# Nanobody design against a Mucilaginibacter self-protective colicin-like immunity protein

Target sequence (possibly one domain of the protein): MKLTDKIHLEKYIELITQFLNKQISAKDFETRFLSERREDKYWMSGLFNKDVGQILDTLFLDIDEFTPDELYAENDLYAINEAELRSRTAFIFTKLEKYI

Starting nanobody, numbered sequentially along the chain: QVQLQESGGGLVQAGGSLRLSCAASGGTSSIALIGWFRQAPGKEREFVAASTWNGRVTYYADSVRGRFTISRDNAKNTVYLEMNSLKPEDTAVYYCAAILQLPASDNILDLVNFWGQGTQVTVSS

In silico complex, binder last:
């Protein structure tokens, strides 16, 4: 992975780590991740390595489908709750670690 | 405007050590990354090492990993490059560099907003 990928990835690694260590809430993670991505021209211009970009895209979709527990309905097949978000984010982090 | 002043360059024998210093002044609260690049005669300026301003994350070029260490003195707004096991191919002008925002580029040189004046490092065999 090229050095610019590592540098631009760091802000997302920090958010992921804070969320997985329960240093920020799932709602804070969602808000800050989506805000960072919305303004990220490096990601939007497709400059990440293809595999890293796909991993980040997967995480974005997971975060975008997140529904806070107080609004979650168990029969909603398309929403994910906090427990599922944590599990998926932990798996994503293991895939990203080989690029850090 | 951020201002960067390098010091600590000089002549050293192969296998020797030097410590470069970079004093940062001006709008230092806006620095995201600070680090070192180098340029040998006839070559493009190349990345050596960088640190986040808070010092939590460091990056190294493969050619210097394990030999060079970047560190920061919080009290002095000063960044250091400790260079050990120096080789003749480390001979270059070393530039301190500050990065404020990360532009959409995969060219590391495009990230740099402010450069120091440079300090010569010469490693004799």
């Amino acid at each position: 992975m090229k050095l610019t990928d590592k540098i631009h990835l760091e802000k997302y690694i920090e958010l992921i780590t804070q969320f997985l260590n329960k240093q920020i809430s799932a709602k804070d993670f969602e808000t800050r991740f989506l805000s960072e991505r919305r303004e990220d021209k490096y990601w939007m211009s497709g400059l990440f390595n293809k595999d890293v970009g796909q991993i980040l895209d997967t995480l974005f979709l997971d975060i975008d489908e997140f529904t806070p527990d107080e609004l979650y309905a168990e029969n909603d097949l398309y929403a994910i709750n906090e427990a599922e978000l944590r599990s998926r984010t932990a798996f994503i982090f293991t895939k990203l670690e080989k690029y850090i | 405007q951020v201002q960067l002043q390098e010091s600590g360059g000089g002549l050293v024998q192969a296998g020797g050590s030097l410590r470069l210093s970079c004093a940062a002044s001006g709008g230092t609260s806006s620095i995201a990354l600070i680090g070192w690049f180098r340029q040998a005669p006839g070559k493009e300026r190349e990345f050596v090492a960088a640190s986040t301003w808070n010092g939590r994350v460091t990056y190294y070029a493969d050619s210097v990993r394990g030999r060079f260490t970047i560190s920061r003195d919080n009290a002095k707004n000063t960044v250091y490059l400790e260079m050990n096991s120096l080789k003749p191919e480390d001979t270059a002008v070393y530039y301190c560099a500050a990065i404020l925002q990360l532009p959409a580029s995969d060219n590391i040189l495009d990230l740099v907003n402010f450069w120091g004046q440079g300090t010569q490092v010469t490693v004799s065999s």

All structures and effects on binding described here were predicted by computation, and none was measured in the laboratory.

## CDR2 and the CDR3 loop

The first mutant, Val57→Gly + Ser105→Gly, was expected to reduce affinity sharply relative to the starting nanobody, which served as the reference. In CDR2, Val57 had rested against the target's Glu10, while Ser105 in CDR3 had only grazed the target's Thr4, His8, Tyr42 and Leu47. The mutant could not be placed on the target with confidence. Glycine removes a side chain and frees the backbone, so lost packing or looser loops could have been responsible.

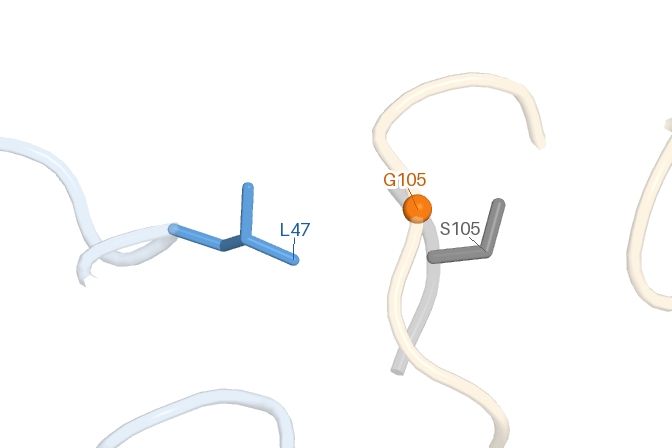
Ser105→Gly near the target's Leu47, with the old side chain in gray, the new one in orange and target residues in blue. In every panel, a dashed line is a polar contact in that particular model; a bond that most other predictions lack is treated as absent in the text.

With Leu102→Pro + Ile108→Thr, both in CDR3, the modelled interface was essentially unchanged in quality. Leu102 had packed against the target's Ile7 and His8, and proline kept only Ile7. Ile108 had lain against the target's Leu3 and Thr4, which the smaller threonine merely brushed. The binder's Leu111 picked up a contact with Thr4, perhaps offsetting these losses. With no net gain, the reference stayed the same.

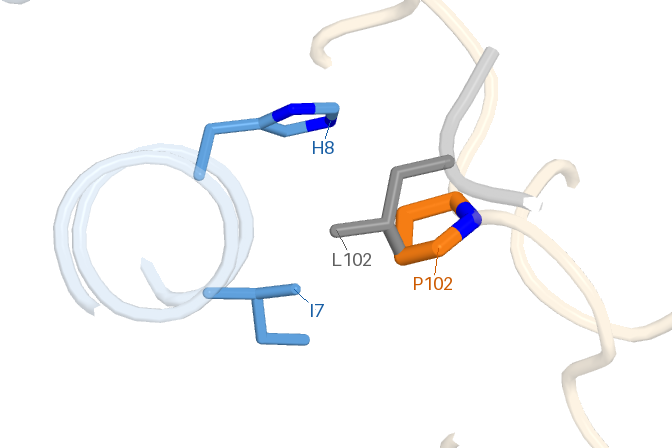
Leu102→Pro beside the target's Ile7 and His8.

Ala104→Val + Ile108→Gln made the modelled interface deteriorate. Valine sat against the target's Lys41, as alanine had. Glutamine exchanged the contact with the target's Thr4 for one with Lys2, and both packed against Leu3 and hydrogen-bonded to its backbone. The binder also gained salt bridges, from Asp62 to the target's Lys6 and from Asp106 to Lys2. However, the target's His8 lost both its packing against the binder's Leu102 and its hydrogen bond to the backbone of Pro103. The new polar contacts apparently did not make up for that, and the pair was dropped.

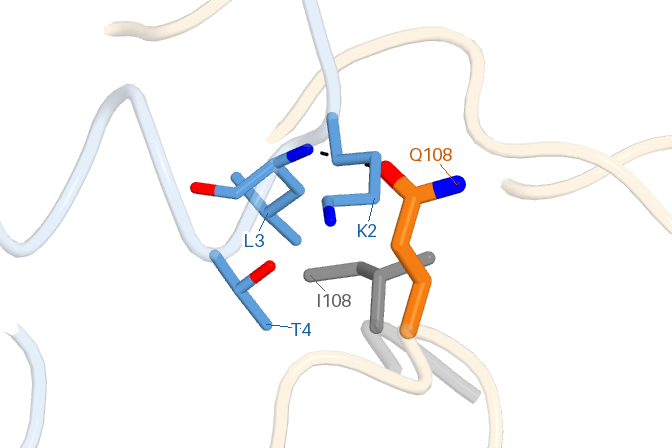
Ile108→Gln with the target's Lys2, Leu3 and Thr4, the old binder laid onto the new pose.

A large loss of affinity was predicted for Ala104→Pro + Asn107→Pro. In the reference, Ala104 leaned on the target's Lys41 and Asn107 lightly touched its Thr4, but the mutant had no reliable pose. Proline restricts the backbone and lacks an amide hydrogen, so two more in CDR3 may have been incompatible with the loop's bound shape.

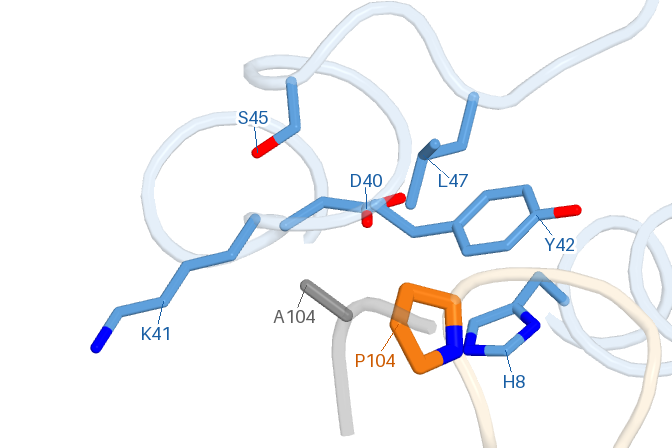
Ala104→Pro near the target's His8, Lys41, Tyr42 and Leu47, the mutant laid onto the earlier design's pose.

## CDR3 opposite the target's Lys41 and His8

Gln101→Thr + Ala104→Gly was expected to enhance affinity, and this mutant became the reference. Neither residue at position 101 made a steady contact with the target. At 104, glycine gave up alanine's packing on the target's Lys41 and only skimmed Lys41, Tyr42 and Leu47. Elsewhere, the binder's Asp106 came to rest on Tyr42 and its Leu111 on the target's His8, while the salt bridge from the binder's Arg56 to the target's Glu14 disappeared. The local contacts did not explain the gain, which may have come from CDR3 settling differently.

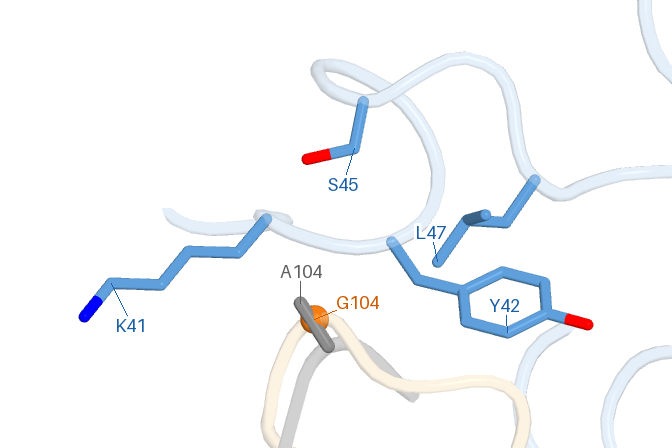
Ala104→Gly with the target's Lys41, Tyr42, Ser45 and Leu47.

The modelled interface improved with Leu111→Trp, which was carried forward. Leucine at this CDR3 position had covered the target's Ile7 and His8, and tryptophan reached Thr4 as well. These three residues lie on one face of a helix, a surface that a broad indole ring is well suited to cover. The salt bridge between the binder's Arg56 and the target's Glu14 returned, although the binder's Leu102 lost His8 and its Ile108 lost Thr4. Tryptophan seemed to take over some of their packing, and as the only replacement it could be credited with the gain.

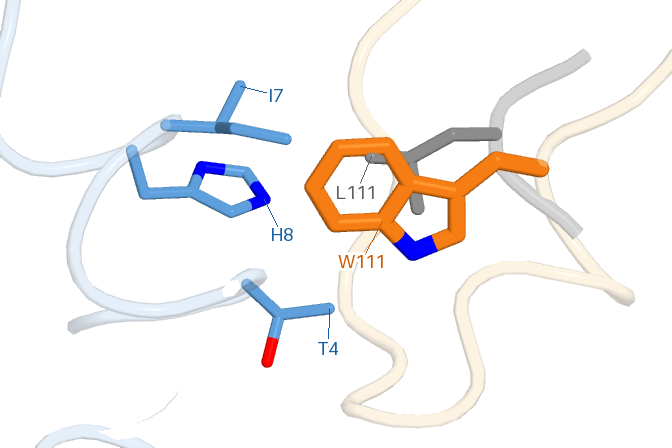
Leu111→Trp against the target's Thr4, Ile7 and His8.

## The binder positions facing Leu3 and Ile7 of the target

Tyr59→Gly + Leu102→Lys was expected to reduce affinity relative to the new reference. Tyr59 in CDR2 had packed on the target's Leu3 and Ile7, whereas glycine scarcely reached Leu3. Lysine kept leucine's contact with Ile7, presumably through the hydrocarbon part of its side chain. CDR2 also sat differently: Val57 moved from the target's Glu10 to Lys6 and Ile7, and the backbone of Thr58 hydrogen-bonded to Lys6. The binder lost the Arg56 salt bridge and the packing of Ile108 on Leu3. Removing the aromatic ring was a plausible cause, though the lysine may have contributed.

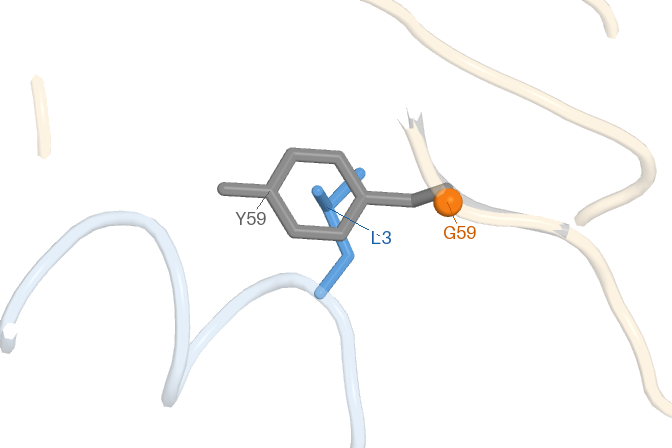
Tyr59→Gly near the target's Leu3, the old binder laid onto the new pose.

For Ser105→Gly + Ile108→Leu, the modelled interface deteriorated badly, and no dependable pose emerged. Ser105 had been in only glancing contact with the target's Thr4, Tyr42 and Leu47, and Ile108 had packed on its Leu3. Leucine preserves isoleucine's size and hydrophobicity, though not its branching. Since Ser105→Gly had now appeared in two mutants without a pose, the serine may have helped shape the loop, but it was never replaced alone.

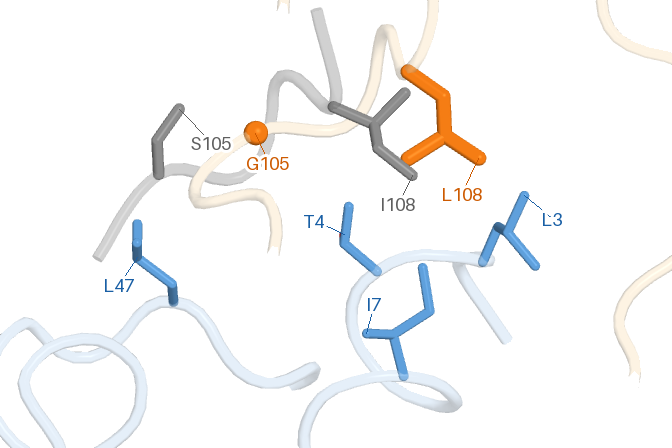
Ile108→Leu + Ser105→Gly with the target's Leu3, Thr4, Ile7 and Leu47.

Leu102→Asn + Ile108→Thr was expected to reduce affinity greatly. Polar side chains replaced the two that had covered the target's Ile7 and Leu3, respectively, and the binder's position became uncertain. Thr108 had been tolerated earlier alongside the nonpolar Pro102, which cast suspicion on asparagine, a short amide poorly matched to isoleucine. The reference had changed in between, however, so the comparison was only suggestive.

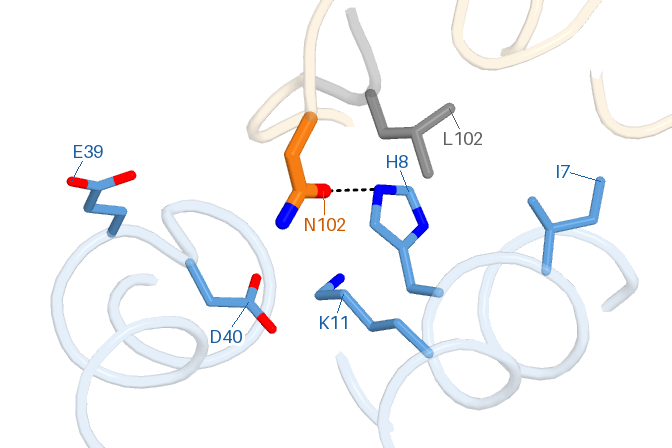
Leu102→Asn near the target's Ile7, His8, Lys11, Glu39 and Asp40.

Predicted affinity fell steeply with Tyr59→Asp + Ile108→Asn, for which no credible complex was obtained. Both original side chains had packed on the target's Leu3, and the tyrosine on Ile7 too. Aspartate and asparagine are costly to strip of water and offer little nonpolar surface, so they probably suited this hydrophobic patch poorly. The reference was retained.

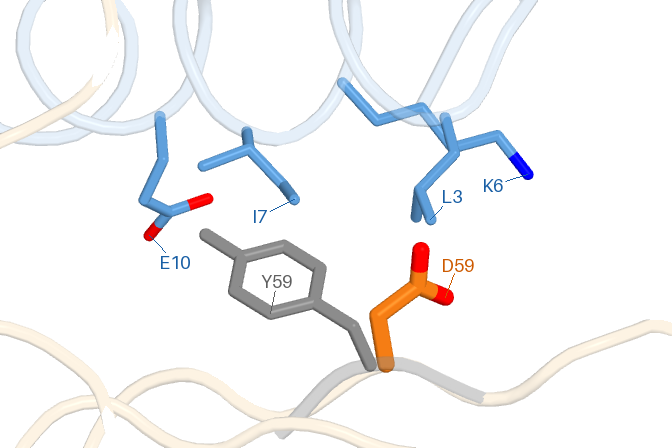
Tyr59→Asp with the target's Leu3, Lys6, Ile7 and Glu10, the mutant laid onto the earlier design's pose.

## The CDR3 backbone beside the target's His8

Pro103→Gly + Gly104→Ala improved the modelled interface and became the next reference. The backbone hydrogen bond from position 103 to the target's His8 survived, showing that it did not require proline. Alanine, the original residue at 104, restored the packing on the target's Lys41. The binder's Leu102 regained His8, while its Asp106 left the target's Tyr42. In effect the glycine had moved one place along the loop, which may have kept useful flexibility while returning a methyl group to Lys41. The two contributions could not be separated.

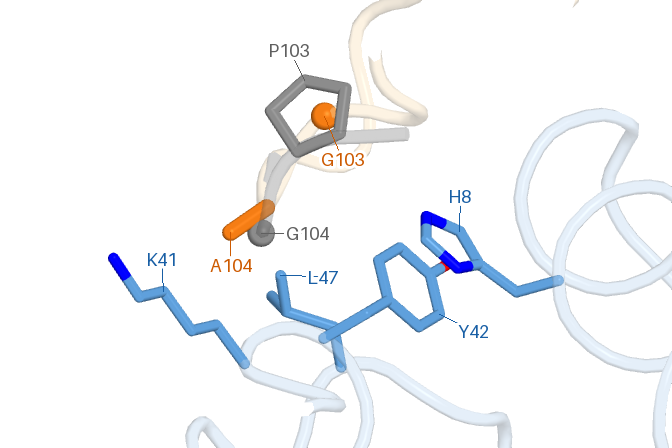
Gly104→Ala + Pro103→Gly with the target's His8, Lys41, Tyr42 and Leu47.

## The side chains around the target's Ile7

On its own, Tyr59→Thr was expected to reduce affinity considerably. In this reference the tyrosine spanned the target's Leu3, Lys6 and Ile7, and threonine kept Leu3 and Ile7 but not Lys6. The penalty was large for so modest a change in contacts, suggesting that the breadth of the ring mattered and that simply touching the same residues was not enough.

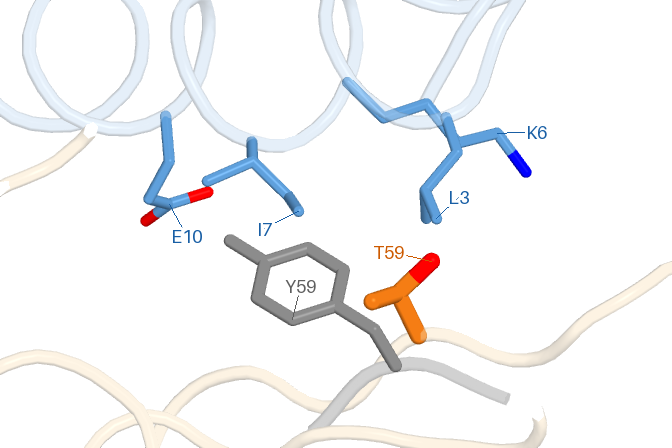
Tyr59→Thr beside the target's Leu3, Lys6, Ile7 and Glu10.

In CDR1, Leu33→Asn caused the modelled interface to deteriorate. Leucine had packed on the target's Ile7, whereas asparagine made no lasting contact with the target. The two are similar in size, so the loss most likely reflected the exchange of a hydrophobic tip for an amide.

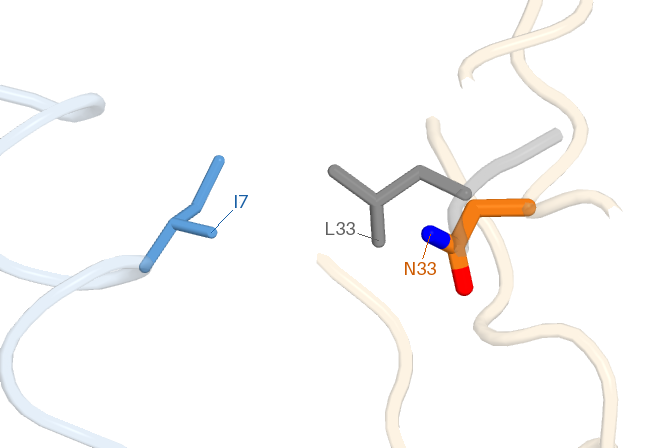
Leu33→Asn near the target's Ile7.

Leu33→Pro + Leu102→Arg brought a severe drop in expected affinity, with no trustworthy pose. Both leucines had lain against the target's Ile7, and Leu102 against His8 as well. Proline could have distorted CDR1, and arginine put a bulky charged group beside a nonpolar patch. Either might have been enough.

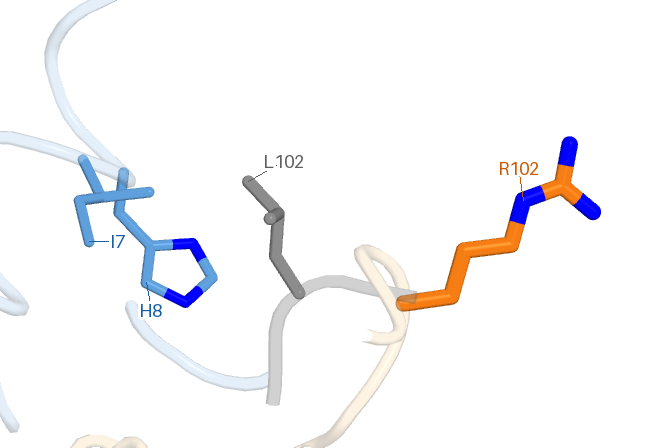
Leu102→Arg with the target's Ile7 and His8, the mutant laid onto the earlier design's pose.

The modelled interface deteriorated markedly with the reversion Trp111→Leu. Where tryptophan had covered the target's Thr4, Ile7 and His8, leucine made only a faint contact with His8. This mirrored the earlier gain and supported the view that the position needed a large surface as well as hydrophobicity.

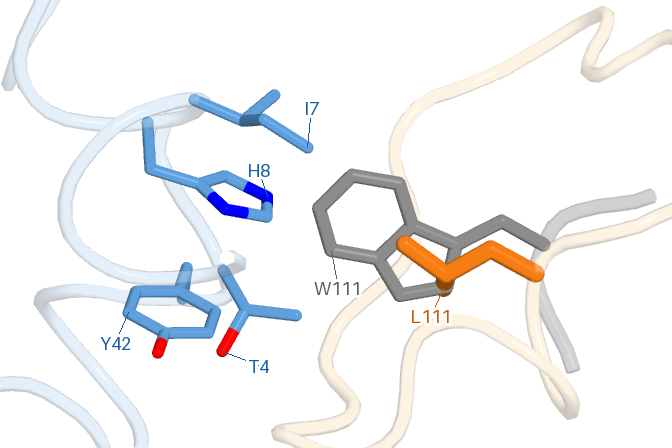
Trp111→Leu with the target's Thr4, Ile7, His8 and Tyr42.

Tyr59→Arg was expected to reduce affinity by a wide margin. Arginine stayed on the target's Leu3 and formed a salt bridge with Glu10, but it gave up tyrosine's packing on Lys6 and Ile7. An ion pair at a protein surface competes with water, and this one seemed a poor substitute for the ring. The reference was kept.

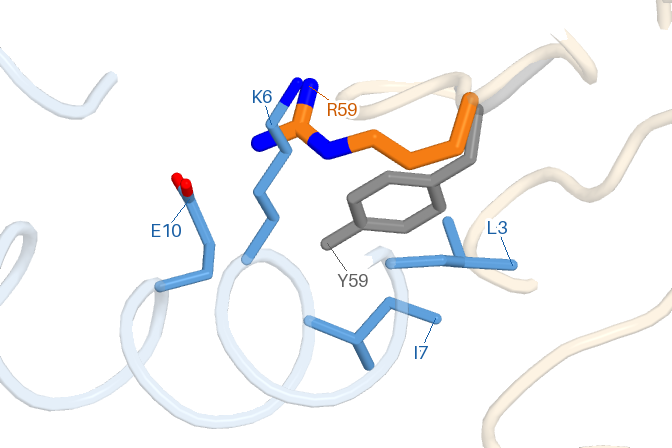
Tyr59→Arg beside the target's Leu3, Lys6, Ile7 and Glu10.

## The overall interface and what the target favors

The best design carried Gln101→Thr + Pro103→Gly + Leu111→Trp, with position 104 back at alanine. Its predicted affinity was far better than that of the starting nanobody, although the modelled interface was only moderately confident.

Final sequence: QVQLQESGGGLVQAGGSLRLSCAASGGTSSIALIGWFRQAPGKEREFVAASTWNGRVTYYADSVRGRFTISRDNAKNTVYLEMNSLKPEDTAVYYCAAILTLGASDNILDWVNFWGQGTQVTVSS

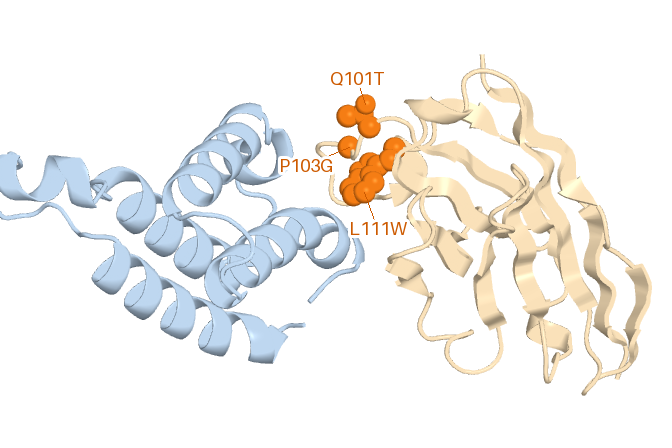
The whole final complex, with the target in pale blue, the binder in pale orange and the side chains that differ from the start as orange spheres.

The predictions favored broad, largely nonpolar coverage of the target's helix from Leu3 to His8. The clearest preferences, each supported by single replacements, were for the binder's Trp111 across Thr4, Ile7 and His8, its Tyr59 across Leu3, Lys6 and Ile7, and its hydrophobic Leu33 on Ile7. Around these, the binder's Leu102 packed on Ile7 and His8, its Ile108 and framework Phe47 on Leu3, and its Val57 on Glu10.

In the rest of CDR3, the favored arrangement had Gly103 hydrogen-bonding through its backbone to the target's His8, a small Ala104 against Lys41, and Asp106 against Lys2. The binder's Arg65 remained near the target's like-charged Lys6, and replacing it was never tested.

The models argued against shrinking either aromatic residue at 59 or 111, making position 33 polar, or trading packing on the helix for salt bridges. Less certainly, because they occurred only in pairs, they also disfavored polar or charged residues at 102, glycine at 105, and prolines together at 104 and 107.